The target is an Rpp14/Pop5 family protein from Nitrososphaeria, a family known for its part in ribonuclease P. The site spans two target helices, the strand between them and nearby loops.

Target sequence: MTLSKKKYRYVGIFLSDRLSLNKSTIIEEISGRYLGLFGSIDYNKAHIRIIKINDTPNTIVILKCRLESLTNTLISLSLINLELMVVSISGTLKQLKKKILIFLSYVSENQEGLTSNFRDS

The starting design is an 80-residue minibinder that meets this site with two helices and part of its sheet.

Starting sequence: DSEVFRRGLPELLALPKQPLPDSELHIRVAAFTFQKIFVKRGFEIEAVEIEYLSEDVARVRLRVRKDGKTRIVSQRFPLN

Predicted starting complex, target first:
Amino acid sequence: MTLSKKKYRYVGIFLSDRLSLNKSTIIEEISGRYLGLFGSIDYNKAHIRIIKINDTPNTIVILKCRLESLTNTLISLSLINLELMVVSISGTLKQLKKKILIFLSYVSENQEGLTSNFRDS
Amino acid sequence: DSEVFRRGLPELLALPKQPLPDSELHIRVAAFTFQKIFVKRGFEIEAVEIEYLSEDVARVRLRVRKDGKTRIVSQRFPLN
């Protein structure tokens, strides 16, 4: 048996809304949902931080949280009233960034998805 | 039918207490959040399908309905 070490996860988030957001606004949305669902003790254990917001060419948000709190963090994210999508989860920032780039290539190739215009046929 | 959206949330909340692989947790949340985008745009979600194209790629497909018209939308996600 090995001693438990504090472990973190990085979460990649795609925002399809065209609104510019800052870290404090995103944190307020997440904390509101998290606190309402799980309480302040559990929220304080999650150590949720916004690592990066990239607005070009698409809005990508990178979030960090404790591994033990990942499930609750994802539930909280899913309840935020924004057009957001969780696109990748990784134990390292390097791997997350790689998977985000792959995801963005999928978005640019997709004719019938997040950004498509719907046509009658 | 909005019932699909509500069923998706209970499934997310009922995740097993034992650790899930990141890819399985990710794809469940991705499928839910993908649906939510279209619900917020006024679509009814008629069906959801997760297809594992390989060990490294999954595709979420939605059948959505709005204004009497049905469409298929999809999005690929890297898993690993």

All structures and outcomes here are a model's predictions, plausible but untested. Each round mutates the template, the best binder so far, and is compared with it.

## Round 1: position 33

Problem: T33, in the binder's second helix, touches target S78, L84 and M85 and hydrogen-bonds to the V86 backbone. What does T33N do?

Solution: It is predicted to strengthen binding and becomes the template. Asparagine keeps those contacts and hydrogen-bonds to target S78. Its amide may bridge the target's helix and strand, at least in this setting.

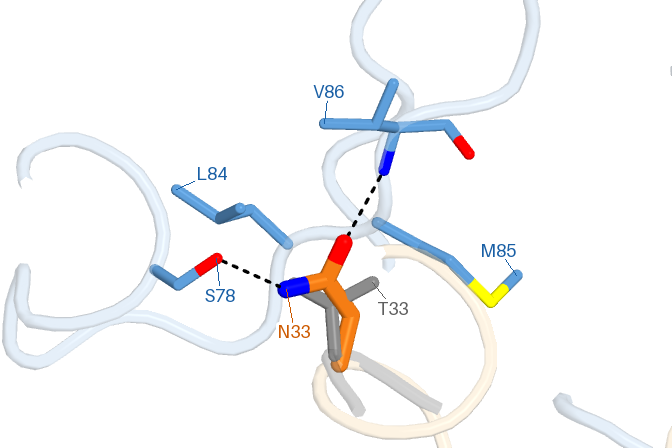
T33N beside target S78, L84, M85 and V86, with the old side chain gray, the new one orange and target residues blue. Here and below, any dashes link polar atoms that lie close in one sampled model; a bond that most other predictions lack is treated as absent in the text.

## Round 2: position 76

Problem: R76, on the binder's third strand, lies against target Y106 and forms a salt bridge with E109. How does R76Y fare?

Solution: Predicted binding is about the same, so the template stays. Tyrosine still meets target Y106, suggesting that the salt bridge is dispensable.

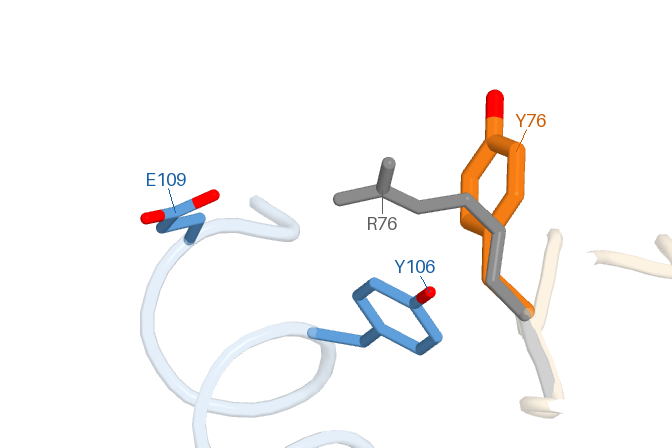
R76Y with target Y106 and E109.

## Round 3: position 12

Problem: L12, in the binder's first helix, rests on target I75. What follows from L12N?

Solution: The model predicts little change, and the template stands. Asparagine finds no lasting partner, so this hydrophobic contact probably contributes little.

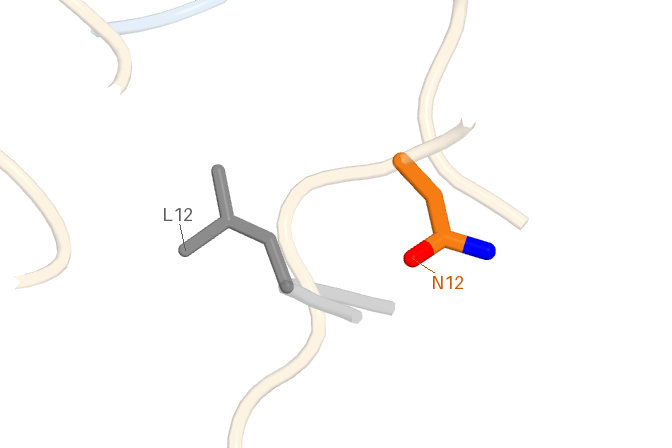
L12N, with the old binder laid onto the new pose and no target residue near enough to draw.

## Round 4: positions 26, 40 and 43

Problem: In the binder's second helix, H26 hydrogen-bonds to the backbone of target V86 and V87 and touches I89, while K40 touches target N81. Binder loop residue F43 meets target F118. What about H26L+K40M+F43Y?

Solution: Together they are predicted to strengthen binding, giving a new template. L26 trades the hydrogen bonds for packing along target V86 through I89, M40 covers target N81, L82 and E83, and Y43 has no steady contact. Broader nonpolar packing may explain the gain, but no single mutation can be credited.

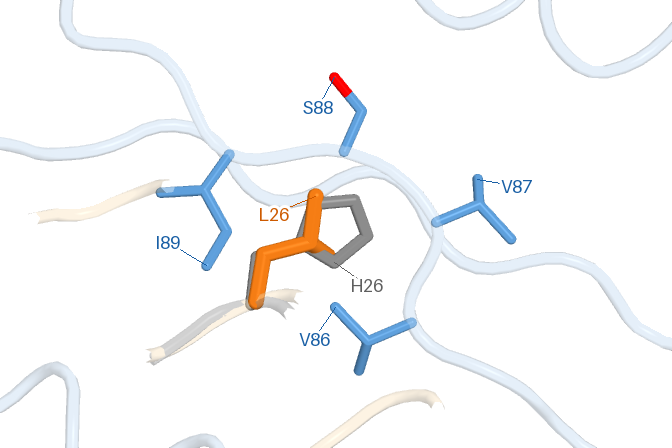
H26L with target V86, V87, S88 and I89.

## Round 5: positions 9, 37 and 77

Problem: Binder L9, in the first helix, touches target L79. I37, in the second, touches target E83 and L114, and F77, on the third strand, covers target M85, V87 and F103. What does L9F+I37Q+F77D do?

Solution: This set is predicted to weaken binding greatly and is dropped. The model cannot place the binder reliably, so new contacts are unknown. Burying aspartate in a hydrophobic patch is a plausible cause, though either other mutation could contribute.

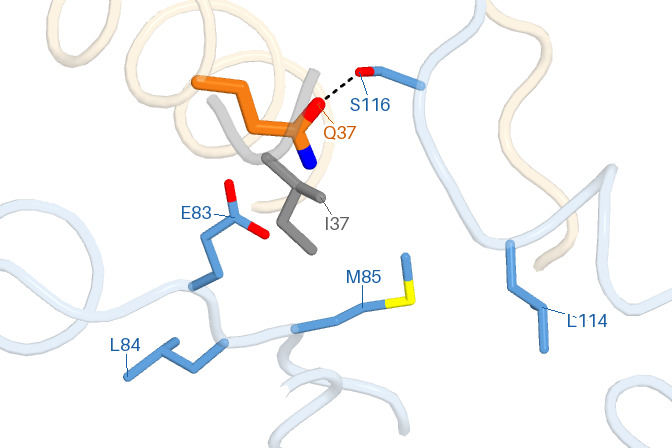
I37Q with target E83, L84, M85, L114 and S116.

## Round 6: position 76

Problem: Binder R76 still pairs with target E109 and leans on Y106. Does R76K make a difference?

Solution: Hardly any is predicted, and arginine stays. Lysine, also long and positive, reproduces both interactions.

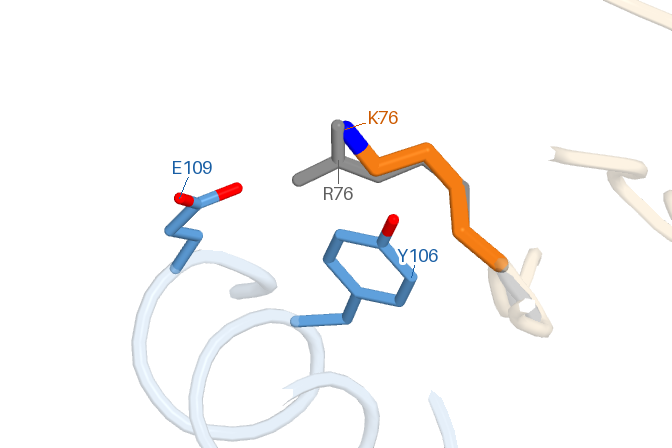
R76K with target Y106 and E109.

## Round 7: positions 32, 41 and 73

Problem: In the binder's second helix, F32 touches target S78, while R41 forms a salt bridge with target E83, hydrogen-bonds to S16 and the L114 backbone, and touches N117. Binder strand residue V73 meets target E112. How does F32L+R41V+V73I fare?

Solution: A large weakening of binding is predicted, and the template is kept. No trustworthy bound arrangement emerges. Valine cannot make arginine's polar contacts and suits helices poorly, but its share of the loss is uncertain.

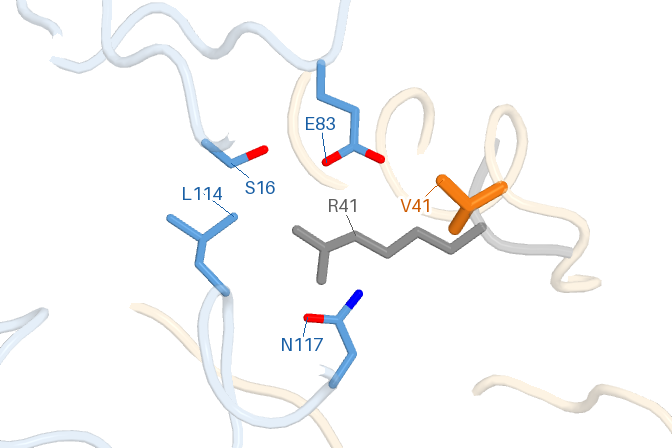
R41V, laid onto the earlier design's pose, with target S16, E83, L114 and N117.

## Round 8: positions 32, 37 and 40

Problem: Along the binder's second helix, F32 meets target S78, I37 meets target E83 and L114, and M40 covers target N81 through E83. What comes of F32L+I37L+M40Y?

Solution: Predicted binding holds level, and none is adopted. L32 loses steady contact, L37 touches target E83, L84, M85 and F118, and Y40 retains target N81 and E83. Since F32L is tolerated here, it probably does not explain round 7 alone.

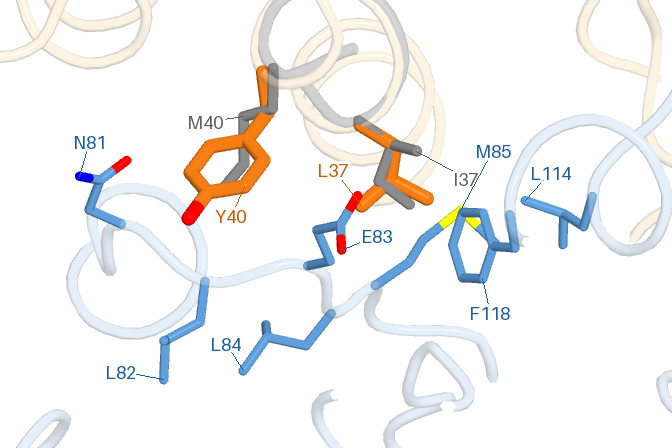
I37L+M40Y with target N81 through M85, L114 and F118.

## Round 9: positions 12, 33 and 37

Problem: Binder L12 touches target I75, N33 hydrogen-bonds to target S78 and the V86 backbone, and I37 touches target E83 and L114. What does L12S+N33T+I37M do?

Solution: The template stays, with no clear change in predicted binding. S12 sits free of the target, T33 loses the bond to target S78, and M37 reaches target S16, E83 through M85, and F118. Gains and losses may cancel, or all may be minor.

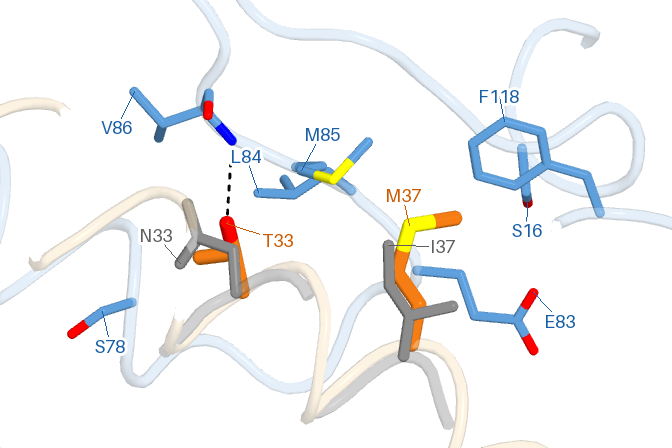
N33T+I37M with target S16, S78, E83 through V86, and F118.

## Round 10: position 36

Problem: K36, in the binder's second helix, hydrogen-bonds to the backbone of target S78, I80 and L82, where a target helix ends. What about K36R?

Solution: It is predicted to leave binding much as it is, so lysine remains. Arginine bonds to the target's I80 backbone and touches L79. Either positive group probably suits the exposed carbonyls at this helix end.

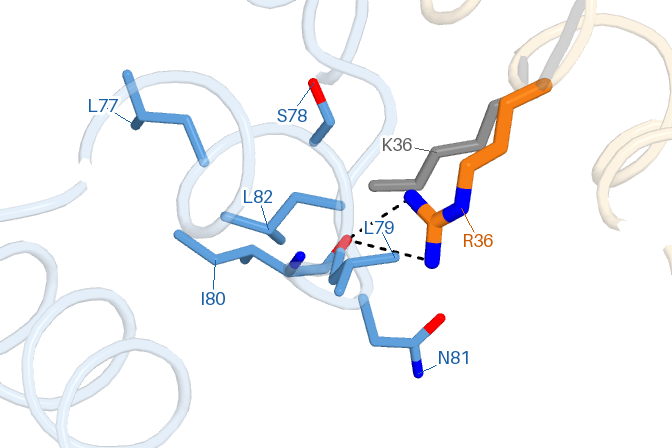
K36R with target L77 through L82.

## Round 11: position 33

Problem: Binder N33 bonds to target S78 and the V86 backbone and touches M85. What does N33T do alone?

Solution: Predicted binding barely moves, and asparagine is retained. Threonine keeps the backbone bond and packs against target S78, L84 and M85. The advantage in round 1 seems to depend on the surrounding residues, and the contacts do not show why.

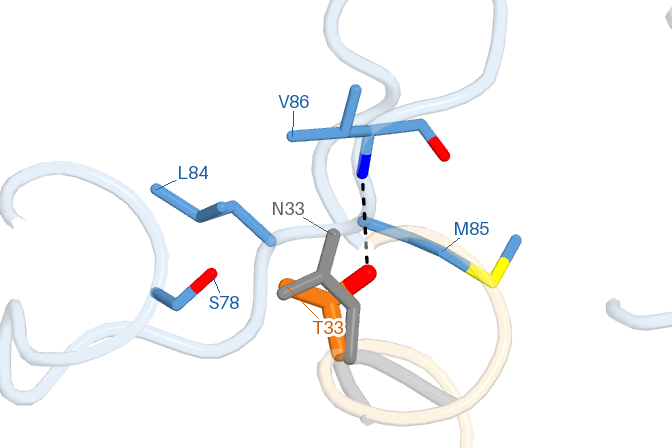
N33T with target S78, L84, M85 and V86.

## Round 12: position 22

Problem: D22, early in the binder's second helix, forms a salt bridge with target R9 and touches I89. How does D22E fare?

Solution: The mutation is predicted to strengthen binding and enters the template. Glutamate keeps the salt bridge and touches target L70 instead of I89. Its extra methylene may allow a more comfortable charge pairing alongside nonpolar contact.

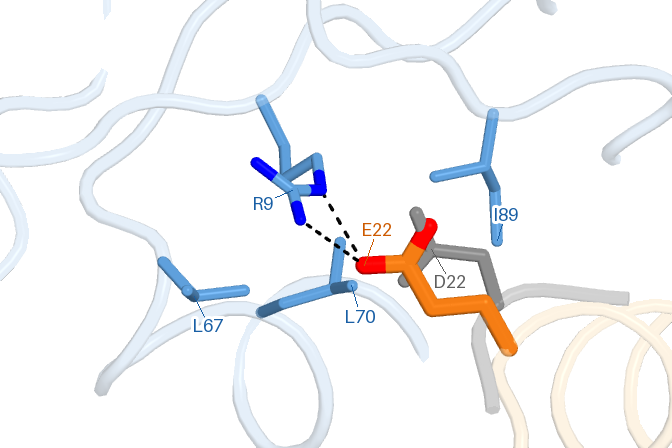
D22E with target R9, L67, L70 and I89.

## Round 13: positions 22, 40 and 43

Problem: Binder E22 meets target R9 and L70, M40 covers target N81 through E83, and Y43 has no regular partner. What follows from E22D+M40K+Y43F?

Solution: The model predicts weaker binding, so the template is unchanged. D22 keeps the salt bridge but leaves target L70, K40 touches only target E83, and F43 regains target F118. Undoing round 12 could account for the loss, though the other reversions may contribute.

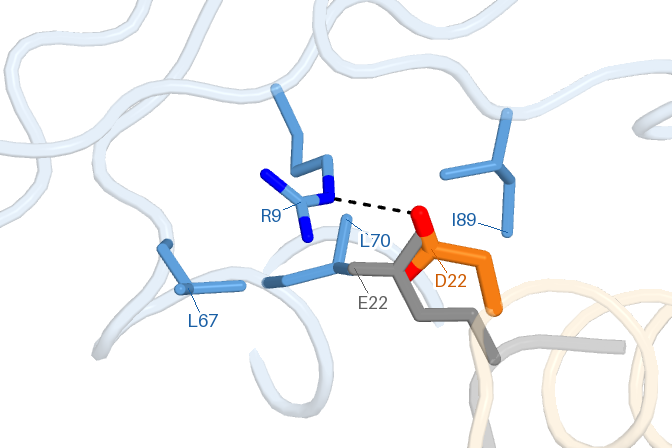
E22D with target R9, L67, L70 and I89.

## Round 14: position 26

Problem: Binder L26 lies along target strand residues V86 through I89. What does L26A do?

Solution: Binding is predicted to weaken, and leucine stays. Alanine touches only target I89. Histidine and leucine both reach further along this strand, so side-chain size probably matters here.

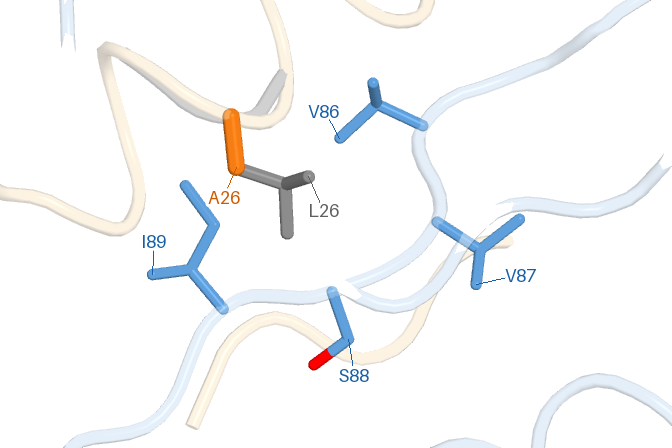
L26A with target V86, V87, S88 and I89.

## Round 15: positions 40, 74 and 75

Problem: Binder M40 covers target N81 through E83. On the binder's third strand, S74 hydrogen-bonds through its backbone to target N110 and E112, and Q75 touches target F103 and L114. What about M40L+S74V+Q75H?

Solution: Little predicted difference results, and the template stands. L40 keeps target L82 and E83, V74 only grazes target N110, and H75 brushes target M85, F103, V107 and N110. Close contact along this stretch appears optional.

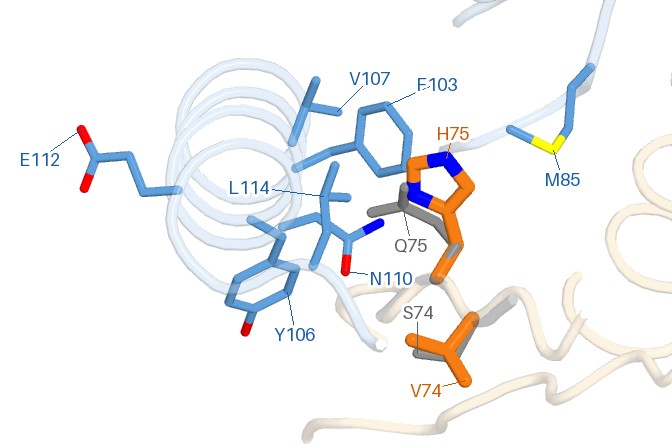
S74V+Q75H with target M85, F103, Y106, V107, N110, E112 and L114.

## Round 16: positions 41, 76 and 77

Problem: Binder R41 meets target S16, E83 and F118, R76 meets target Y106 and E109, and F77 covers target M85, V87 and F103. How does R41N+R76D+F77Y fare?

Solution: Predicted binding is comparable, and none is carried forward. Both arginine salt bridges disappear, but N41 hydrogen-bonds to target E83, D76 still touches target Y106, and Y77 covers the same patch. Neither positive charge seems essential.

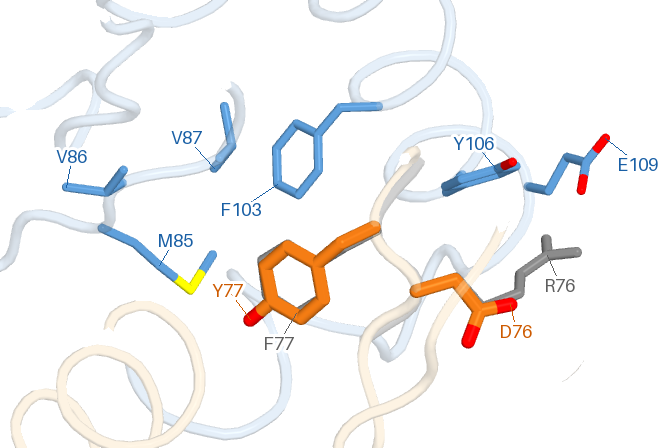
R76D+F77Y with target M85, V86, V87, F103, Y106 and E109.

## Round 17: position 77

Problem: Binder F77 rests its ring on target M85, V87 and F103. What does F77L do?

Solution: No real change in binding is predicted, so phenylalanine stays. Leucine reaches the same residues, suggesting that the patch needs hydrophobic bulk but not necessarily a ring.

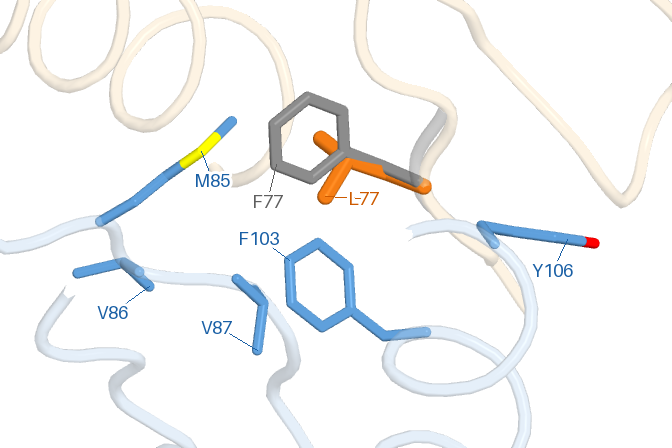
F77L with target M85, V86, V87, F103 and Y106.

## Round 18: position 34

Problem: F34, in the binder's second helix, lies against target M85 and L114. What comes of F34N?

Solution: It is predicted to weaken binding and is not kept. Asparagine touches the same residues, but a small polar amide probably covers these nonpolar side chains poorly.

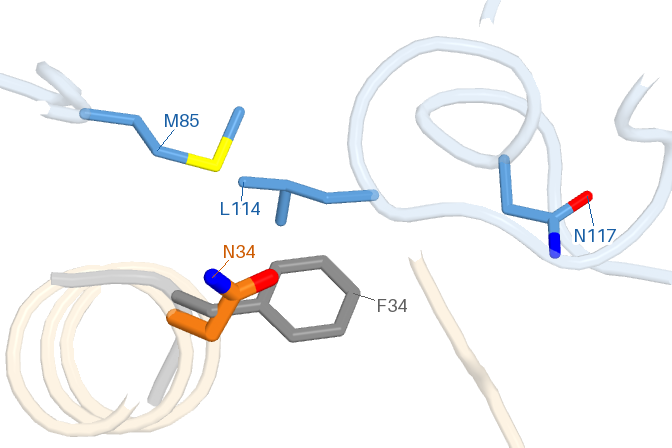
F34N with target M85, L114 and N117.

## The resulting design

The best design is the round 12 template, carrying D22E+H26L+T33N+K40M+F43Y. It is predicted to bind far more strongly than the start, with a confidently modelled interface.

Final sequence: DSEVFRRGLPELLALPKQPLPESELLIRVAAFNFQKIFVMRGYEIEAVEIEYLSEDVARVRLRVRKDGKTRIVSQRFPLN

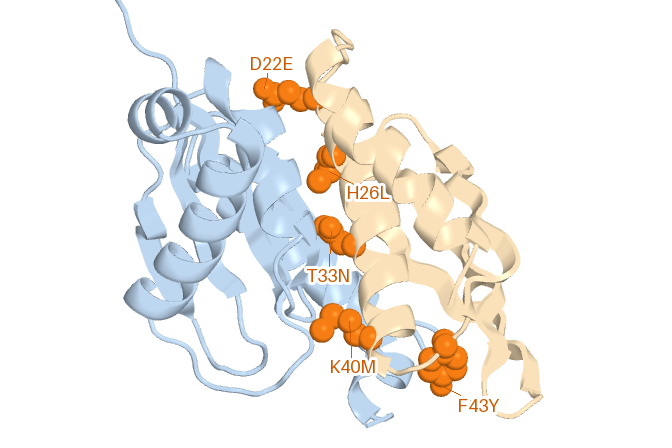
The whole final complex, with the target pale blue, the binder pale orange and side chains that differ from the start as orange spheres.

## What this target wants

The predictions favor a binder helix laid along the target's M85 to I89 strand. It does best with leucine-sized bulk at binder position 26, a large nonpolar group at 34 against target M85 and L114, and glutamate at 22 reaching target R9 and L70. On the binder's strand, phenylalanine, tyrosine or leucine at 77 can cover target M85, V87 and F103.

Elsewhere the model allows more freedom. Asparagine or threonine at binder position 33 bonds to the target backbone, as does lysine or arginine at 36. Binder positions 37 and 40 accept several largely hydrophobic side chains, 41 accepts arginine or asparagine facing target E83, and 12 and 76 are permissive.

The predictions argue against alanine at binder position 26, asparagine at 34 and a return to aspartate at 22. Aspartate at 77 and valine at 41 also warrant caution, although each appears only alongside other mutations.